# Shaping a nanobody against a P-II nitrogen regulator

The binder covers a patch of a bacterial P-II family nitrogen regulator where helices, loops and a strand meet. This surface offers acidic side chains, a few nonpolar ones and exposed backbone.

Target sequence: MKLVQVIIAPEKLESVKEALAEAEVFRFTITEVQGTGHQRAQATVADEPVDIEMFRKIKLEIAVNDSFLQPTIDAVMKAAGDDAVGVGKVLVLRLDDVIRIRTGEHGSDAI

Starting nanobody: QVQLQESGGGLVQPGGSLRLSCAASGFKVSSVSMSWVRQAPGEGREWVSTIMRKGGTTYYADSVEGRFTIARDNVKNTLYLLMDSLKSDDTAVYYCARGGLGQNGDSYAYWGQGTQVTVSS

Backbone model:
Amino acid sequence: MKLVQVIIAPEKLESVKEALAEAEVFRFTITEVQGTGHQRAQATVADEPVDIEMFRKIKLEIAVNDSFLQPTIDAVMKAAGDDAVGVGKVLVLRLDDVIRIRTGEHGSDAI
Amino acid sequence: QVQLQESGGGLVQPGGSLRLSCAASGFKVSSVSMSWVRQAPGEGREWVSTIMRKGGTTYYADSVEGRFTIARDNVKNTLYLLMDSLKSDDTAVYYCARGGLGQNGDSYAYWGQGTQVTVSS
């Protein structure tokens, strides 16, 4: 079991949702976040510190069984992989357990 | 009514080959993602391979990649697992499963009775 965290520009969200649905990935949560992005080389002036610019981003959290890990990654990369600004990331975390609140089911059947 | 029937298992020497078959009825194997899963004695289920509905893209567990090939025959409505270079660690009951292994609930909602593969000298 894995948790896939996807960090993308807001304009990529609809294409990522569509690609996930095509890959039979139907459930995820979305959080609006702020994060650092591509830092321009000219942001430093005469060795003085400059503030790091924050950008609005979307974080998707997608719990999947191991068989759906690569299909999920492939769908995200297809929809968002040509981001020339370079702000997107996919993080893959191991899940020790998943518990469905309604039923108390544990593990892969709870996803 | 959905039914899956696995066959083609048997006893084979290390380095040998087998072809497993999964005959499907009640649905078309081309209309859903299909998977192979295995279970060794005293162990949990281990995913082996998936073929996706759209585009027929194939995925493999690291333990079998390069040695196993998943395929489907839409005319015979049958899923296959071609196993080459078999090792003792591949000894298990092999199941085919309908549905691309549900994300948020019904992992392996349908599978067959399994076929035994035994790899021993």
């Amino acid at each position: 079991m894995k948790l896939v965290q996807v960090i993308i520009a807001p304009e990529k969200l609809e294409s990522v949702k569509e690609a996930l649905a095509e890959a039979e990935v139907f459930r995820f949560t979305i959080t609006e976040v702020q994060g650092t992005g591509h830092q321009r080389a000219q942001a430093t002036v005469a060795d003085e510190p400059v503030d790091i610019e924050m950008f609005r981003k979307i974080k998707l959290e997608i719990a999947v069984n191991d068989s759906f890990l690569q299909p999920t990654i492939d769908a995200v990369m297809k929809a968002a992989g040509d981001d020339a600004v370079g702000v997107g990331k996919v993080l893959v975390l191991r899940l020790d357990d998943v518990i469905r609140i309604r039923t108390g089911e544990h593990g892969s059947d709870a996803i | 009514q959905v039914q899956l029937q696995e066959s083609g298992g048997g006893l084979v020497q290390p380095g040998g080959s087998l072809r497993l078959s999964c005959a499907a009825s009640g649905f078309k194997v081309s209309s859903v993602s299909m998977s192979w899963v295995r279970q060794a004695p005293g162990e949990g289920r281990e995913w082996v391979s998936t073929i996706m509905r759209k585009g027929g893209t194939t995925y493999y567990a690291d333990s079998v990649e390069g040695r196993f090939t998943i395929a489907r025959d839409n005319v015979k409505n049958t899923l296959y697992l071609l196993m080459d270079s078999l090792k003792s660690d591949d000894t298990a009951v092999y199941y085919c499963a309908r549905g691309g292994l549900g994300q948020n609930g019904d992992s392996y909602a349908y599978w067959g009775q399994g076929t035994q593969v035994t790899v021993s000298s």

Residues are numbered sequentially along each chain, not by an antibody scheme. All structures and outcomes here are computed predictions, plausible but never measured. Each candidate adds mutations to the parent, the best design so far, and those mutations carry forward only if it becomes the new parent.

## Y59S and S107R

The binder's Tyr59, in CDR2, rests against target Gln70, Pro71 and Asp74 and hydrogen-bonds to Asp74. Ser107 in CDR3 grazes target Ser108 and Asp109. What happens with serine at 59 and arginine at 107?

Result: The candidate is inferior by the score. It has no reliable pose; losing the tyrosine's ring and reach may contribute, but the mutations cannot be separated.

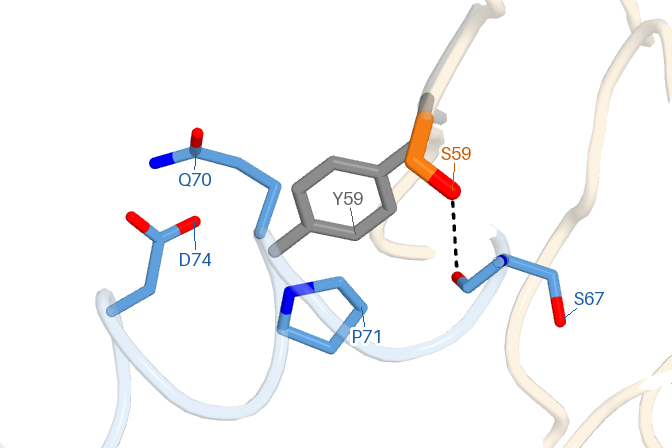
Y59S beside target Ser67, Gln70, Pro71 and Asp74, with the old side chain gray, the new one orange and target residues blue. In every panel, a dashed line is a polar contact in that particular model; only those that persist from model to model count as bonds in the text.

## L101W and Q103G

In CDR3, Leu101 brushes target Ser67. Gln103 lies against target Val25, Arg27 and Val64 and hydrogen-bonds to the backbone of Phe26, Arg27 and Ala63. How do tryptophan and glycine fare in their places?

Result: The calculation favors the pair, which becomes the parent. Trp101 makes no lasting contact and Gly103 only grazes Arg27, but the binder's Asn104 now meets Val25 and bonds to Ala63's backbone. Removing glutamine may give its neighbor room to settle in.

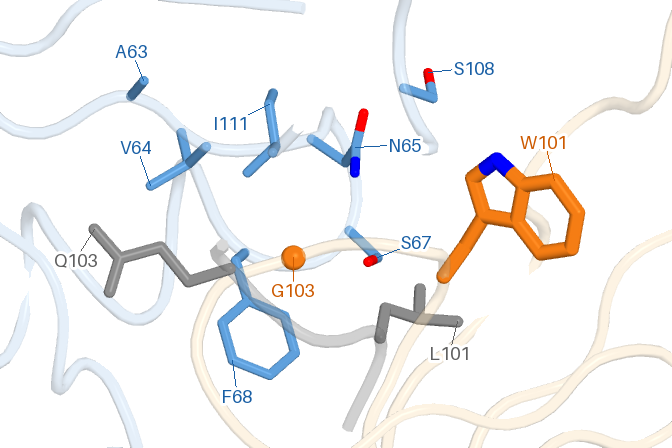
Q103G and L101W near target Ala63, Val64, Asn65, Ser67 and Phe68.

## S33K and Y59I

Ser33 in CDR1 hydrogen-bonds to target Glu24 through both backbone and side chain, while Tyr59 lies along the target helix bearing Asp74. Can lysine and isoleucine take over?

Result: This candidate is strongly disfavored by the calculation, and its placement is uncertain. Lysine may be too long for serine's close bond, and isoleucine cannot hydrogen-bond to Asp74.

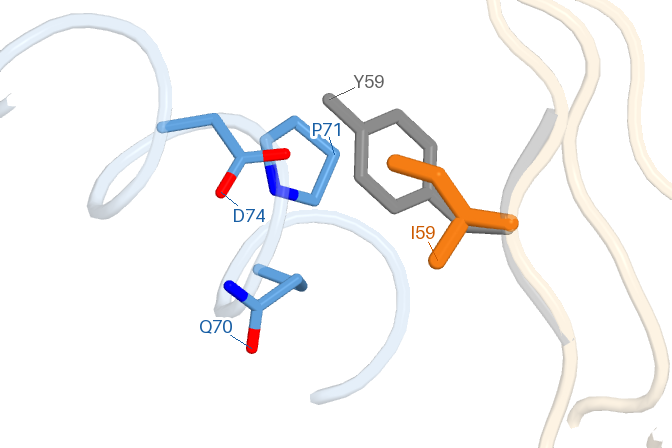
Y59I laid onto the parent's pose, beside target Gln70, Pro71 and Asp74.

## K54R

Lys54 in CDR2 forms a salt bridge with target Glu22. What does arginine do here?

Result: The score is about level, so lysine stays. Arginine keeps the bridge and leans on Glu22, suggesting that either positive side chain serves.

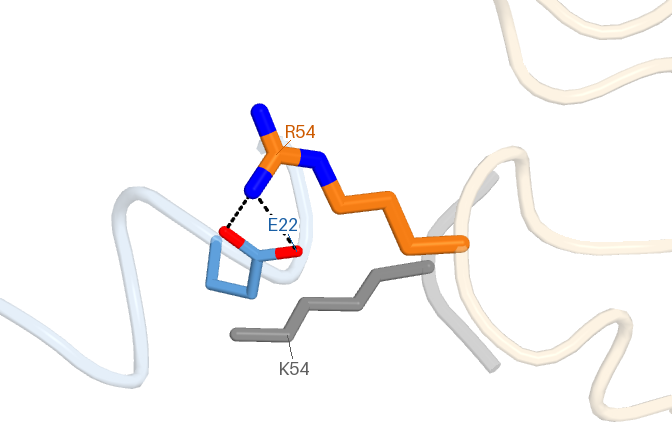
K54R beside target Glu22.

## G99H and N104S

In CDR3, Gly99 skims target Glu24 and Phe68. Asn104 sits against target Val25 and Arg27 and bonds to the backbone of Arg27 and Ala63. What follows from histidine at 99 and serine at 104?

Result: The calculation has no real preference, and the parent stays. His99 presses against Phe68. Ser104 bonds to the backbone of Glu24, Phe26 and Arg27 but lacks asparagine's packing and Ala63 bond, so a gain and a loss may cancel.

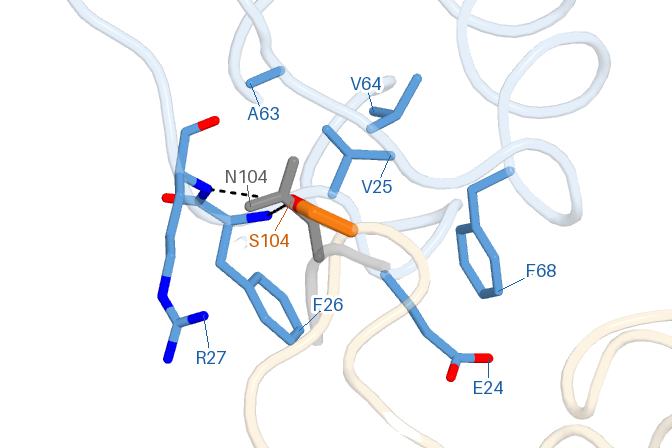
N104S among target Glu24, Val25, Phe26, Arg27 and Ala63.

## G102N

Gly102 in CDR3 has no consistent contact with the target. Does an asparagine there matter?

Result: Little changes in the score, and glycine stays. Asn102 only brushes target Arg27, Arg100 and Ile111, while the binder's Asp106 gains a hydrogen bond to target Ser67. These additions seem too marginal to count.

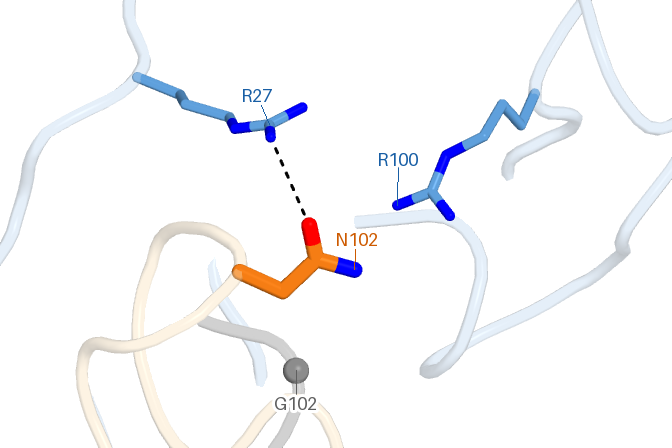
G102N near target Arg27 and Arg100, with the parent laid onto the new pose.

## G100F and N104D

The binder's Gly100, in CDR3, lightly touches target Phe68, and Asn104 bonds to the target backbone at Arg27 and Ala63. How do phenylalanine and aspartate compare?

Result: By the score, the pair is far inferior. No dependable pose emerges. Aspartate's side chain cannot donate hydrogen bonds to backbone carbonyls, and phenylalanine may crowd the loop; either could be responsible.

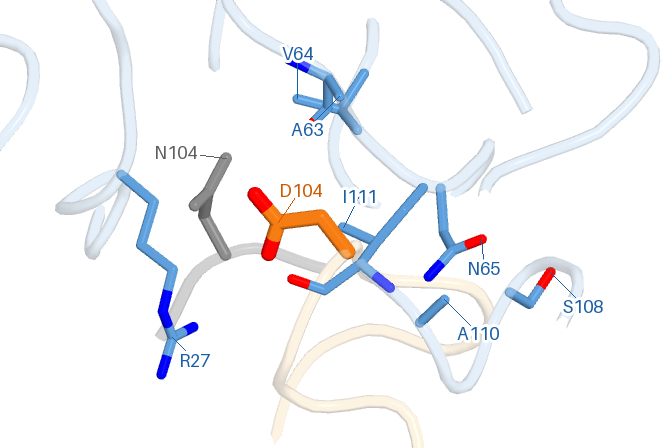
N104D laid onto the parent's pose, near target Arg27, Ala63, Val64 and Asn65.

## S33Y and M52L

Ser33 bonds to target Glu24, and Met52 in CDR2 rests on target Ala23 and Pro71. What if they become tyrosine and leucine?

Result: Candidate and parent roughly tie, so neither mutation is kept. Both new residues reach target Phe68, Leu52 still meets Ala23, and the backbone of binder Arg53 bonds to Glu24. Losing Lys54's salt bridge and Tyr59's packing against target Asp74 may offset these gains.

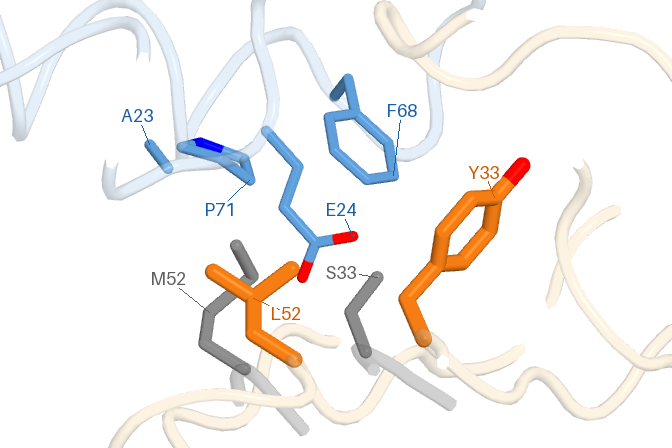
M52L and S33Y beside target Ala23, Glu24, Phe68 and Pro71.

## S33Y and N104H

Ser33 holds target Glu24, while Asn104 nestles against target Val25 and Arg27. How does tyrosine at 33 fare with histidine at 104?

Result: The calculation disfavors this combination. Tyr33 meets target Phe68, and binder Arg53 forms a salt bridge with Glu24. His104 keeps asparagine's partners and adds target Ile111 and the Phe26 backbone. These contacts do not explain the decline.

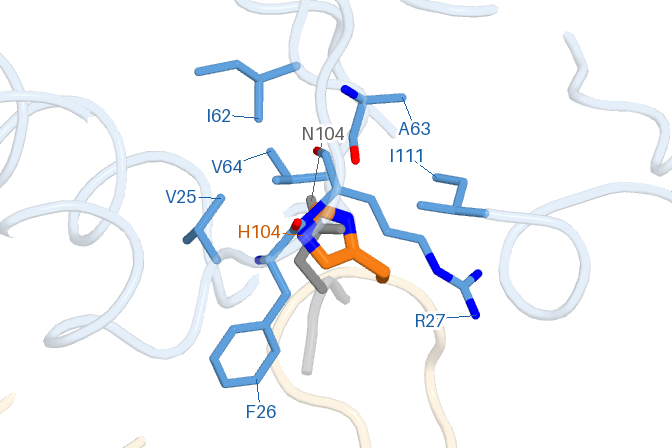
N104H among target Val25, Phe26, Arg27, Ala63 and Ile111.

## G99H

The binder's Gly99 makes only glancing contact with target Glu24 and Phe68. What does histidine do on its own?

Result: It is superior by the score and joins the parent. His99 lies against Phe68, and Arg53 gains a salt bridge to Glu24 as Lys54 loses its own to target Glu22. The ring probably covers aromatic surface that glycine leaves open, which suggests that N104S cancels this benefit in the earlier pair.

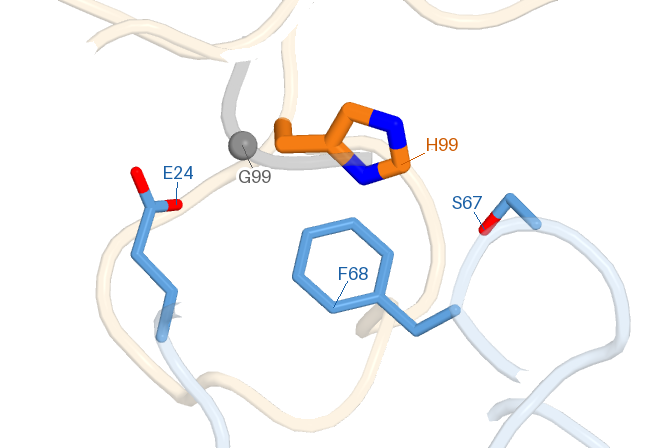
G99H beside target Glu24, Ser67 and Phe68.

## N104T

In this parent, Asn104 pairs backbone to backbone with target Glu24 and Asn65. Its side chain touches Val25, Arg27 and Val64 and bonds to the backbone of Phe26, Arg27 and Ala63. What does threonine do in this setting?

Result: Threonine is inferior by the score. It only skims this site, and binder Gly102 loses its backbone bond to Arg27, although Lys54 regains its bridge. A short, branched side chain probably cannot reproduce the amide's network.

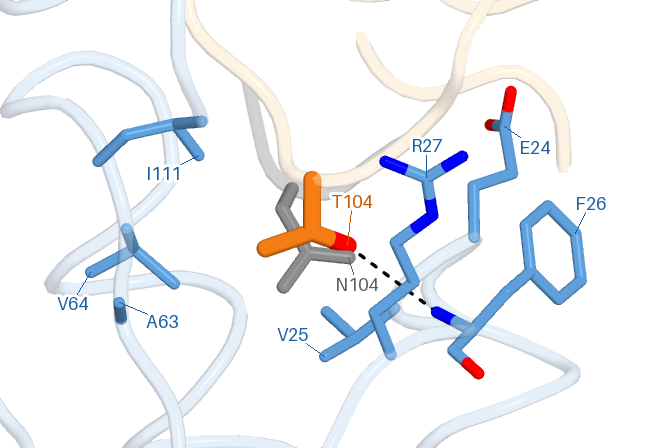
N104T among target Glu24, Val25, Phe26, Arg27, Ala63 and Val64.

## Y59T and Y108L

Tyr59 spans target Gln70, Pro71 and Asp74, whereas the binder's Tyr108, in CDR3, just grazes target Ser67. What comes of threonine and leucine in their places?

Result: The calculation heavily disfavors the candidate. Thr59 touches Pro71 and bonds to Ser67's backbone but misses Gln70 and Asp74. Leu108 has no stable contact, and His99 comes off target Phe68. The shorter reach at 59 is a plausible cause, though not an isolated one.

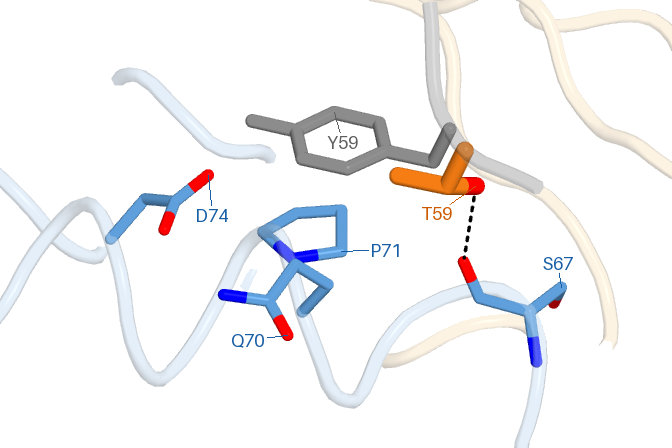
Y59T beside target Ser67, Gln70, Pro71 and Asp74.

## K28P and G55R

Neither Lys28 in CDR1 nor Gly55 in CDR2 touches the target consistently. What do proline and arginine bring?

Result: The pair is disfavored by the calculation. Pro28 stays out of contact, while Arg55 and Lys54 both form salt bridges with target Glu22. The contacts leave the outcome unexplained; either mutation might strain its loop.

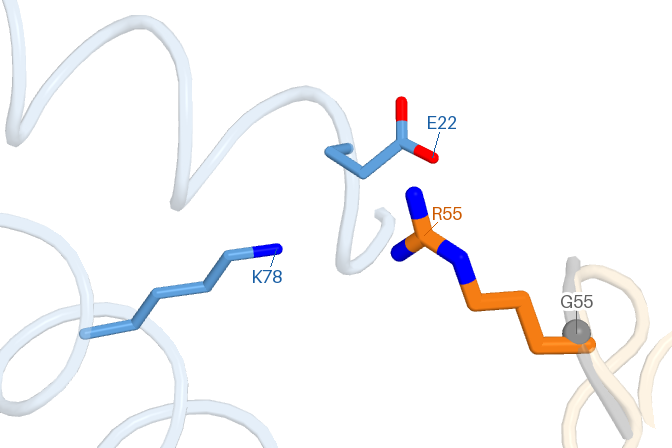
G55R near target Glu22 and Lys78.

## T50L and W101R

Thr50 in CDR2 lightly touches target Ser67 and Phe68, and Trp101 brushes target Phe26. How do leucine and arginine perform?

Result: Superior by the score, this candidate becomes the parent. Leu50 settles against Phe68, while Arg101 only brushes Phe26. Lys54 regains its bridge to target Glu22, and Met52 leaves target Pro71. Nonpolar cover for Phe68 is a likely reason, but neither mutation is tested alone.

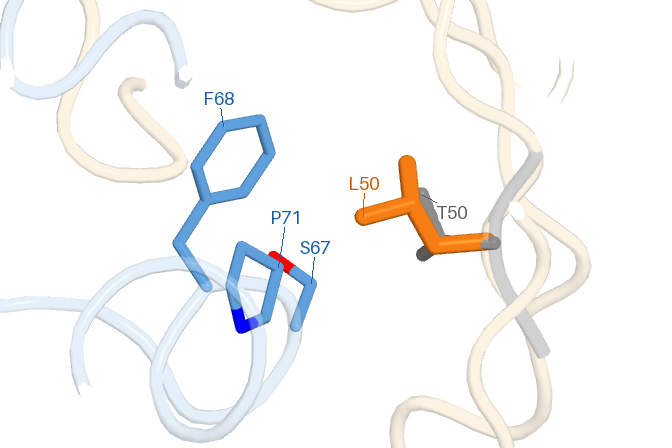
T50L beside target Ser67, Phe68 and Pro71.

## Y59V and G105S

Tyr59 still lies on the target helix and bonds to Asp74, and the backbone of Gly105 in CDR3 bonds to target Asn65. What happens with valine and serine?

Result: The score places this candidate far below the parent, and no pose is trustworthy. Valine lacks tyrosine's reach and hydroxyl, and serine may restrict a turn that glycine allows.

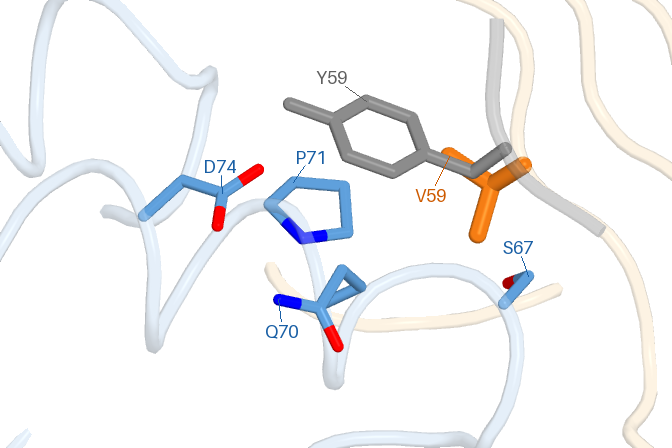
Y59V beside target Ser67, Gln70, Pro71 and Asp74.

## D106Y and S107V

In CDR3, Asp106 skims target Arg27 and Asn65, and Ser107 now hydrogen-bonds to both the backbone and side chain of target Asp109. How do tyrosine and valine fit?

Result: They are sharply disfavored by the calculation. Tyr106 only grazes Asn65 and Asp109, and Val107 holds no contact. The binder's Gly103 and Asn104 lose backbone bonds to target Arg27 and Glu24, respectively. Losing serine's hydroxyl and disturbing the loop may both contribute.

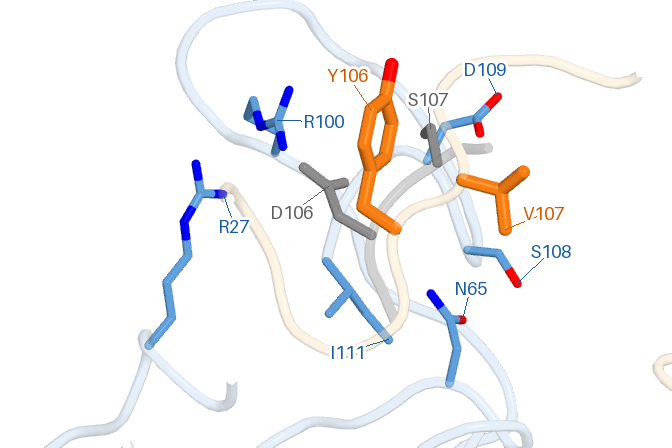
D106Y and S107V near target Arg27, Asn65, Ser108 and Asp109.

## G105L

The binder's Gly105 bonds through its backbone to target Asn65. What does a leucine side chain do here?

Result: Leucine is far inferior by the score. It lies against target Arg27 and Ile111, and Met52 regains target Pro71. However, the Asn65 bond disappears, along with Ser33's bond to target Glu24 and the backbone bonds from Gly102 and Gly103 to Arg27. The added bulk probably displaces the loop.

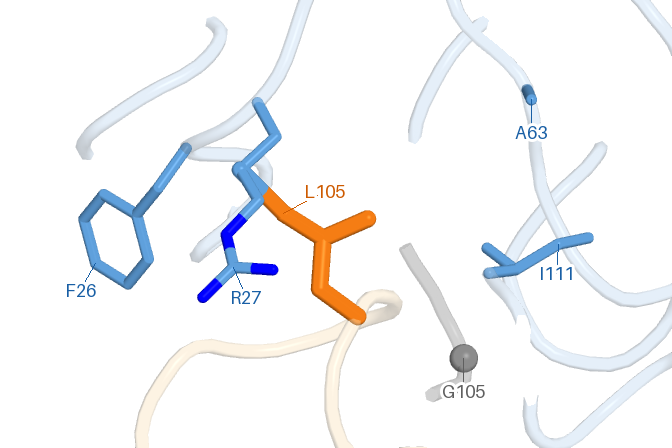
G105L near target Phe26, Arg27, Ala63 and Ile111, with the parent laid onto the new pose.

## The resulting design

The best design carries T50L, G99H, L101R (by way of tryptophan) and Q103G. It is far superior to the start by the score, and its interface is predicted with moderate confidence.

Final sequence: QVQLQESGGGLVQPGGSLRLSCAASGFKVSSVSMSWVRQAPGEGREWVSLIMRKGGTTYYADSVEGRFTIARDNVKNTLYLLMDSLKSDDTAVYYCARHGRGGNGDSYAYWGQGTQVTVSS

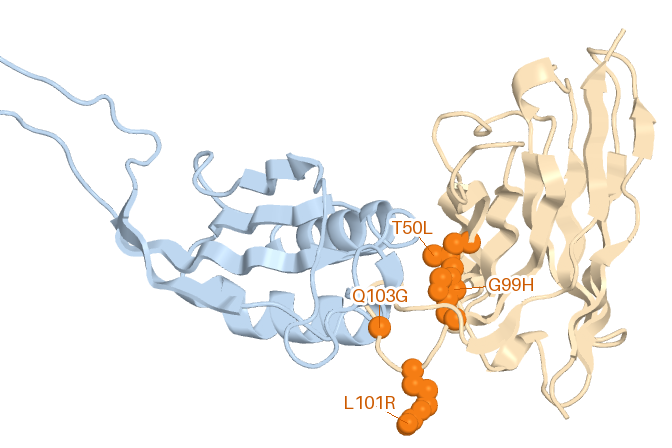
The whole complex, with the target pale blue, the binder pale orange and side chains that differ from the start as orange spheres.

## What does this target want from a binder?

The predictions favor a CDR3 that fits closely against the target's backbone from Glu24 to Arg27 and from Ala63 to Asn65. The binder's Asn104 supplies a neutral amide there, while glycines at 102, 103 and 105 bond through their backbones. Ser107 offers a hydroxyl to target Asp109.

Around target Phe68, the predictions favor a ring at binder position 99 and nonpolar side chains at 50 and 52. Tyr59 provides a long aromatic side chain with a hydroxyl for the target helix at Gln70, Pro71 and Asp74, and framework Trp47 rests on target Asp66 and Ser67. The binder's Ser33 and positive Arg53 meet target Glu24, and either lysine or arginine at 54 suits target Glu22.

The predictions argue against bulk at 105 and against replacing Asn104. Every candidate lacking Tyr59 or Ser107 is also disfavored, although each carries a second mutation. Extra contacts or salt bridges do not ensure a better predicted interface, especially when they come at the cost of CDR3's backbone hydrogen bonds.